Side-chain changes in a minibinder against a Stenotrophomonas pili assembly chaperone

One serine in a target strand met the starting binder in three ways: through backbone pairing, a hydrogen bond from a tyrosine, and packing with a phenylalanine. It belonged to a Stenotrophomonas pili assembly chaperone N-terminal domain-containing protein. Every structure and outcome here came from computation, not experiment.

Target sequence: MADHHLLSPGRTRLGVVLAALLLGGTAQALEVSPLRVELGPGQPDAELWLYNDSAQPWTGQARLYAWDQATHEERLQPTAALAVSPAALQVPAHARQRLRVVRLGPAPVAEQGYRLVLRAGAESPPVQVSLPVFVAGAAASPAPALAVRLLDAGEPAVLELYNGGARHARLADLAWVAANGQTRPILPGLAGYVLAGQTRRWVLPGTAEAYRDGRFSARIGDQAAQLLDALAPSIATGTPAGL

Starting binder, 69 residues: MSSYDKEFMGDYSPKTIRALKRRLEEAMGPPASNDINNIIILRRLSKNRFRFTFESGKEVEVTLTDEDL

Predicted starting complex, target first:
Amino acid sequence: MADHHLLSPGRTRLGVVLAALLLGGTAQALEVSPLRVELGPGQPDAELWLYNDSAQPWTGQARLYAWDQATHEERLQPTAALAVSPAALQVPAHARQRLRVVRLGPAPVAEQGYRLVLRAGAESPPVQVSLPVFVAGAAASPAPALAVRLLDAGEPAVLELYNGGARHARLADLAWVAANGQTRPILPGLAGYVLAGQTRRWVLPGTAEAYRDGRFSARIGDQAAQLLDALAPSIATGTPAGL
Amino acid sequence: MSSYDKEFMGDYSPKTIRALKRRLEEAMGPPASNDINNIIILRRLSKNRFRFTFESGKEVEVTLTDEDL
């Protein structure tokens, strides 16, 4: 007998409709892959894909910027070193769009960082995307080389990292390790990037006193967590003593 | 406001950008960098609701007040 017209079938088609309506509101329009772009040695271009997983077309603009960390800021500037194609984006509903990033000149001497920025047009759901783009330099086996110092600022404490290496450092799981070996997490997960030859700062909880008798550790790229070397005071930019 | 903020979030006023960064810092807990260059995607879900997607795949939603906008 068909009480198994789905005892649930009358389930409440109302219930199913309500659930479907609720779930239908969760679709998110634009997805991007990969989330990091690298132009390796001898590789003058790379590609990425936009996926419009919505019922509405998506339009927007793609722009490339040179990225640096000078003056303790994340800075973007217009650049002629790379191009993105297409720069004007029209991605139909449920479609994908290839983007190609192209190096326009010779490979740089040092690794260069860029950002690919996507911004929705006025008629599209408001989404902005910012992806790192790295263009390999000439070094044969580039590696990051991080050194750290704690700035003698009042409260809060400020950690400064310098990357003297030839490759950017992707920093994760920043922690403090006491002299007795006890570890305290500071920033679990991705902490950020330090570009080759650049310096970056983090504000830490508490004062510099809280960190005096220990060392900092982090994962760099895919490597296991390691203690960071102390940064020697800068001689080239030092302020005269007593001034 | 950094040039990163301007180019990434420039559709929003400086007031709104400051509010977004403040709410993000509150939502993420201890004084950790509210580092915009870790954010891959910023979506406005509604008038007051925003979602940040980080390179790790982590997502954080924040809600602004009308005064923040």

That serine was Ser130. The binder's first strand ran along target Pro126, Gln128 and Ser130, while its first and third helices reached target Glu74 and Arg115. Each trial altered the baseline, meaning the best design so far.

1. N37S/I40V scored above the start and became the baseline. In the binder's third helix, Ser37 gave up asparagine's contact with target Trp67 and hydrogen bonds to Glu74 and Arg200, resting against Glu74 instead. Binder Val40 kept the strand pairing and touched target Leu35 as well as Leu131. Smaller side chains may have fitted more easily, but neither change was isolated.

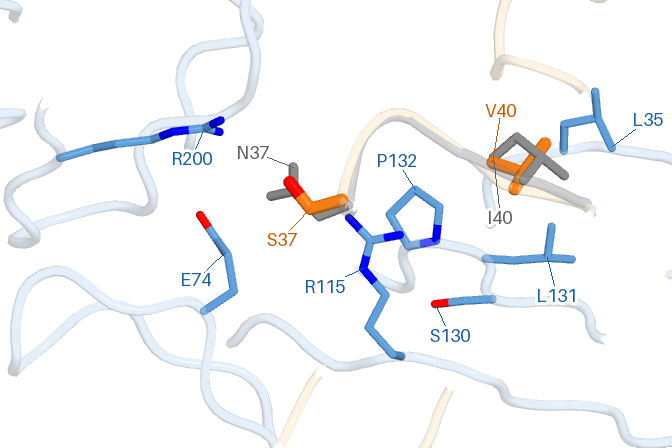
I40V and N37S near target Leu35, Glu74 and Ser130, with old side chains gray, new ones orange and target residues blue. In every panel, a dashed line is a polar contact in that particular model; the description keeps to bonds found in a majority of the models.

2. F8Q/E55Y scored far below the baseline. In the first helix, binder Phe8 had covered target Gln128, Val129 and Ser130, whereas glutamine only hydrogen-bonded to Ser130. At loop position 55, neutral tyrosine could not retain glutamate's salt bridges to target Arg36 and Arg170. Either loss could explain the drop.

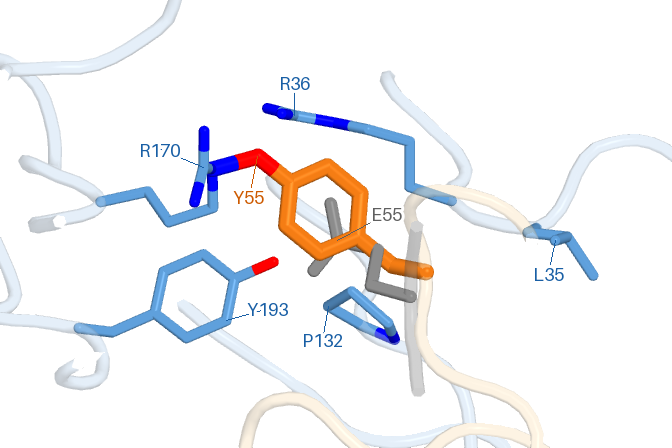
E55Y with target Arg36, Arg170 and Tyr193.

3. S3P/I41T was inferior by the score. Lacking a hydrogen-bond donor, proline lost the bond from binder Ser3 to the backbone of target Leu76. In the strand, threonine scarcely reached target Val129, against which the larger isoleucine had rested. Nearby, binder Arg43 lost its links to target Leu30 and Glu31.

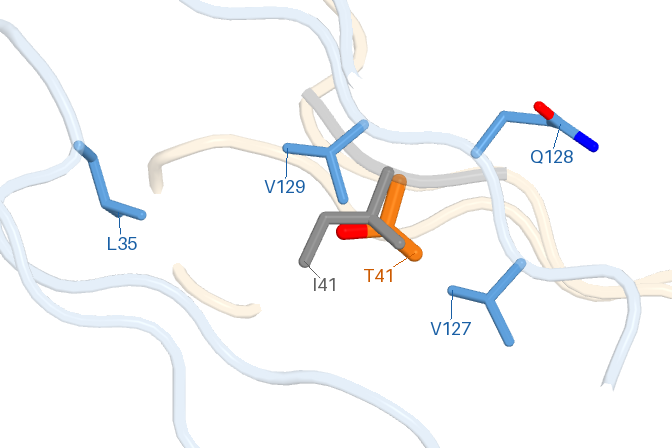
I41T beside target Val127, Gln128 and Val129.

4. With G10D/S37W, the design scored far below the baseline. Binder Asp10, in a loop, added a salt bridge to target Arg119. Binder Trp37 hydrogen-bonded to target Glu74, but its backbone no longer bonded to Arg115. The bulky ring may have fitted poorly, although losing a flexible glycine could also have mattered.

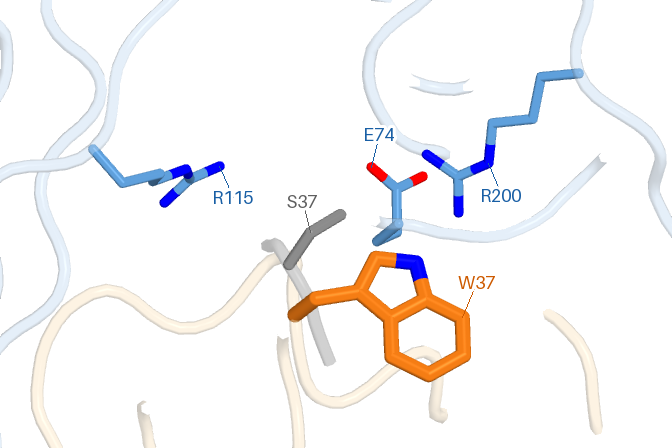
S37W among target Glu74, Arg115 and Arg200.

5. F8L/R44L was far inferior by the score. Binder Leu8 touched target Gln128 but not Val129 or Ser130, suggesting that hydrophobicity alone could not replace a broad ring. In the strand, binder Leu44 preserved arginine's backbone pairing and packing with target Pro126.

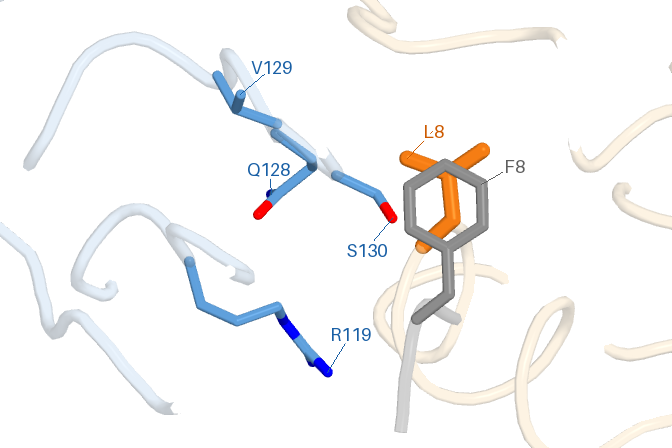
F8L with target Gln128, Val129 and Ser130.

6. S37D/V40I scored below the baseline. Binder Asp37 formed a salt bridge with target Arg200 but brought a negative charge close to Glu74, a plausible source of repulsion. Binder Ile40 matched valine's contacts, including target Leu35, so that contact was not unique to the smaller residue.

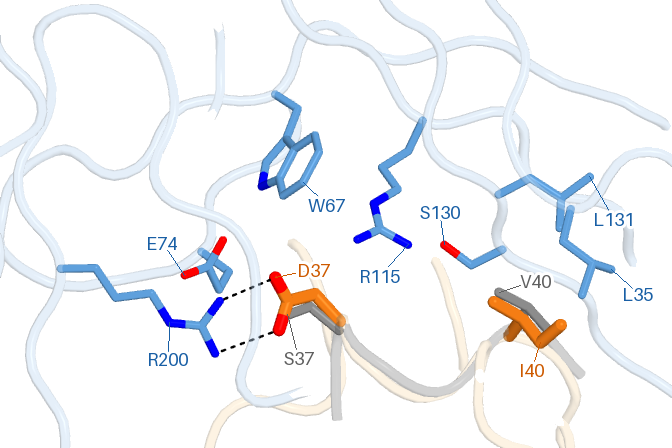
V40I and S37D near target Leu35, Glu74, Leu131 and Arg200.

7. E7R/F54M scored about level with the baseline and was not kept. Like glutamate, binder Arg7 lay against target Tyr65 and Leu76; it also reached Pro78 and traded a hydrogen bond with Tyr65 for one with the Leu76 backbone. Charge there seemed to matter little. Position 54, in the binder's second strand, only grazed target Leu35 with either side chain.

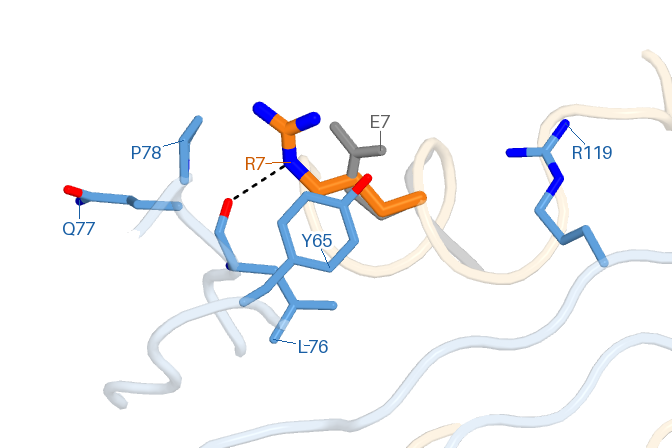
E7R beside target Tyr65, Leu76 and Pro78.

8. By the score, S3E/R44M was much inferior. Binder Glu3 lost serine's hydrogen bond to the target Leu76 backbone, perhaps loosening the start of the first helix. Binder Met44 held target Pro126 as arginine had, so the contacts did not explain any cost at that position.

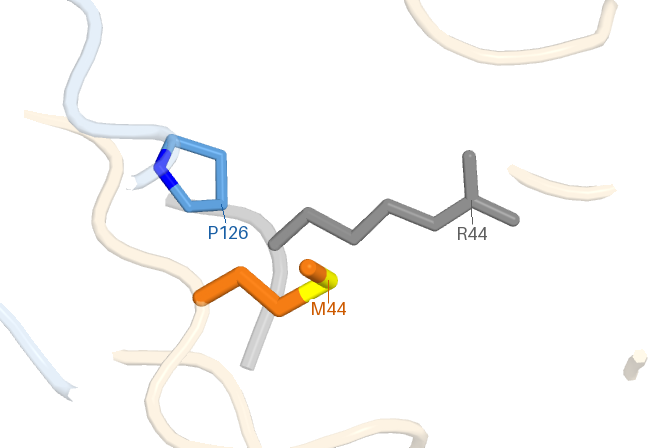
R44M next to target Pro126.

9. E7A/P31Y was superior by the score, and both changes were carried forward. Binder Ala7 lost the hydrogen bond to target Tyr65 yet still nestled against Tyr65 and Leu76, suggesting that a methyl group sufficed. In a binder loop, Tyr31 spread over target Val203, Leu204 and Pro205, whereas proline had made only glancing contact. Either change could have supplied the gain.

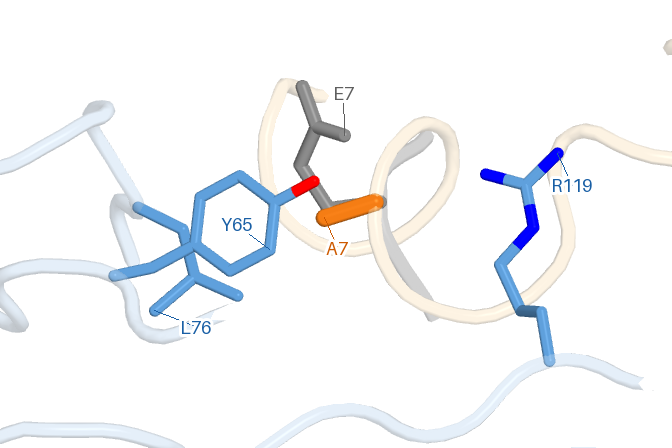
E7A with target Tyr65, Leu76 and Arg119.

10. S37G/R43Q scored far below the new baseline. Without a side chain, binder Gly37 lost its packing against target Glu74. In the strand, binder Gln43 still touched target Val127 but lacked arginine's salt bridge to Glu31 and hydrogen bond to the Leu30 backbone. A long, positive side chain probably suited that spot better.

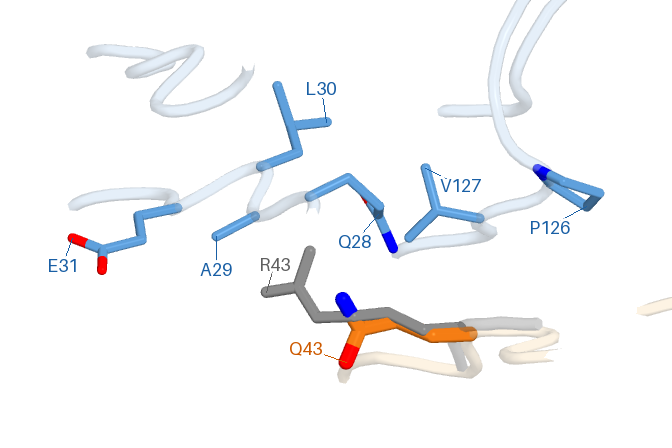
R43Q near target Leu30, Glu31 and Val127.

11. P30Q/D35M scored above the baseline and replaced it. Where proline had made no lasting contact, binder Gln30 hydrogen-bonded to the backbone of target Ile186 and lay against Leu187. Binder Met35 did not engage the target consistently, shedding both aspartate's salt bridge to target Arg200 and its likely repulsion from Glu74. Neighboring Asn34 gained contacts with target Arg200, Trp202 and Val203. Both wider contact and charge relief may have helped.

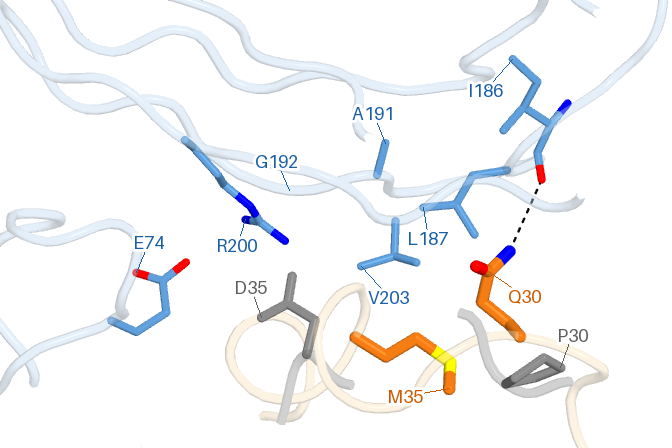
D35M and P30Q with target Glu74, Ile186, Leu187 and Arg200.

12. F8R/L42F proved far inferior by the score. Binder Arg8 hydrogen-bonded to target Ser130 but left Gln128 and Val129 and placed a positive charge near Arg115. Binder Tyr4 also lost its bond to target Ser130. Binder Phe42 retained the backbone pairing with target Gln128, making position 8 the likelier cause.

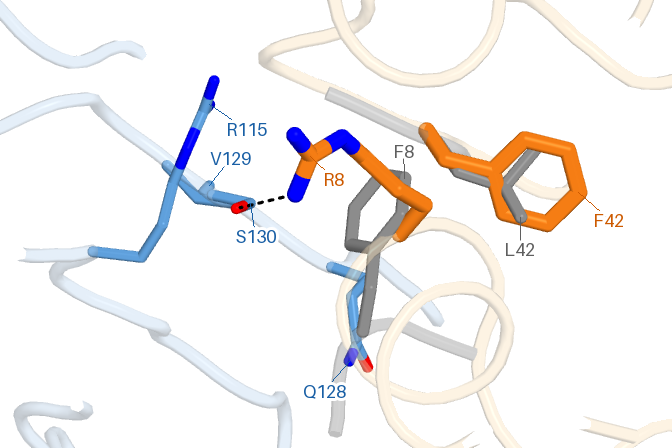
F8R and L42F near target Arg115, Gln128 and Ser130.

13. Y4F/S37Q scored far below the baseline. Binder Tyr4 had rested against target Glu74, Leu76 and Arg115 and hydrogen-bonded to Arg115 and Ser130. Phenylalanine sustained none of this, suggesting that the hydroxyl held the ring in place. Binder Gln37 also lost a hydrogen bond that serine made to target Glu74 in this baseline.

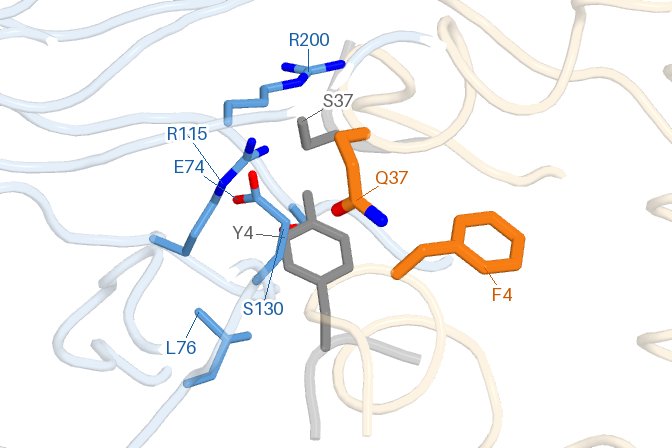
S37Q and Y4F among target Glu74, Leu76, Arg115 and Ser130.

14. F8K/R44S left the design much inferior by the score. Of the ring's three target partners, the slender binder Lys8 kept only Ser130, again pointing to lost coverage of the strand. Binder Ser44 maintained both contacts with target Pro126.

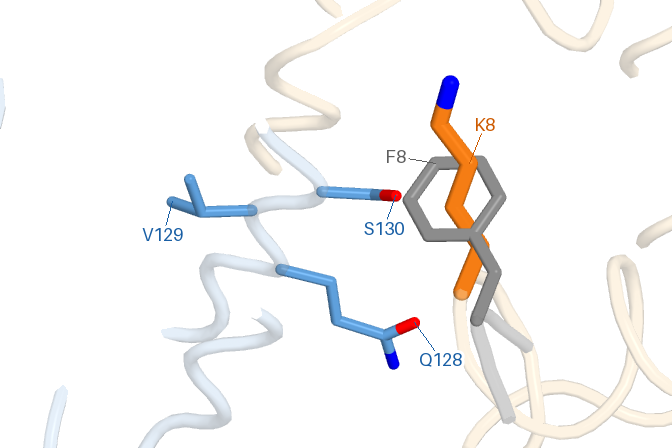
F8K beside target Gln128, Val129 and Ser130.

15. Y31P/N34Q scored about the same as the baseline, which stayed in place. Binder Pro31 touched target Val203 as tyrosine did, and binder Gln34 reproduced asparagine's contacts with a longer amide side chain. Binder Gln30 lost its hold on target Ile186 and Leu187, so neither that hold nor the tyrosine ring appeared essential here.

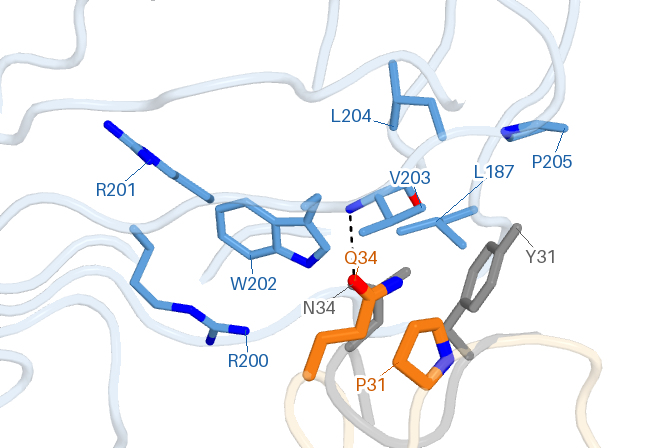
N34Q and Y31P with target Arg200, Trp202 and Val203.

The best design overall came from trial 11 and carried E7A/P30Q/P31Y/D35M/N37S/I40V. It scored far above the start, with a confidently predicted interface.

Final sequence: MSSYDKAFMGDYSPKTIRALKRRLEEAMGQYASNMISNIVILRRLSKNRFRFTFESGKEVEVTLTDEDL

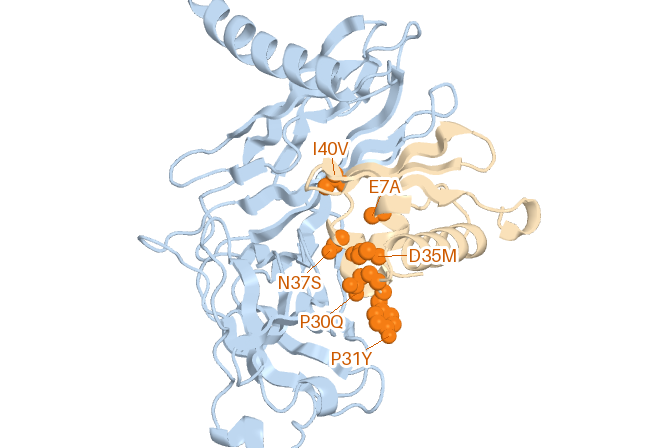
The final complex, with the target pale blue, the binder pale orange and side chains differing from the start as orange spheres.

The predictions favored a binder whose strand paired with target Ser130, Gln128 and Pro126 through positions 40, 42 and 44, with hydrophobic side chains at 40 and 41. In the first helix they favored Ser3 as a hydrogen-bond donor, Tyr4 for its ring and hydroxyl, and Phe8 for its broad face. Complementary charges completed the interface: binder Arg43 with target Glu31, and binder Glu55 with target Arg36 and Arg170. Small, polar serine suited binder position 37, while positions 7, 31 and 34 appeared more tolerant.

Because changes came in pairs, these preferences remained inferences. The predictions disfavored designs that put acidic residues near target Glu74, a positive charge at binder position 8, or either bulk or glycine at 37. Every design lacking binder Arg44 also scored far lower, though each carried another plausible cause.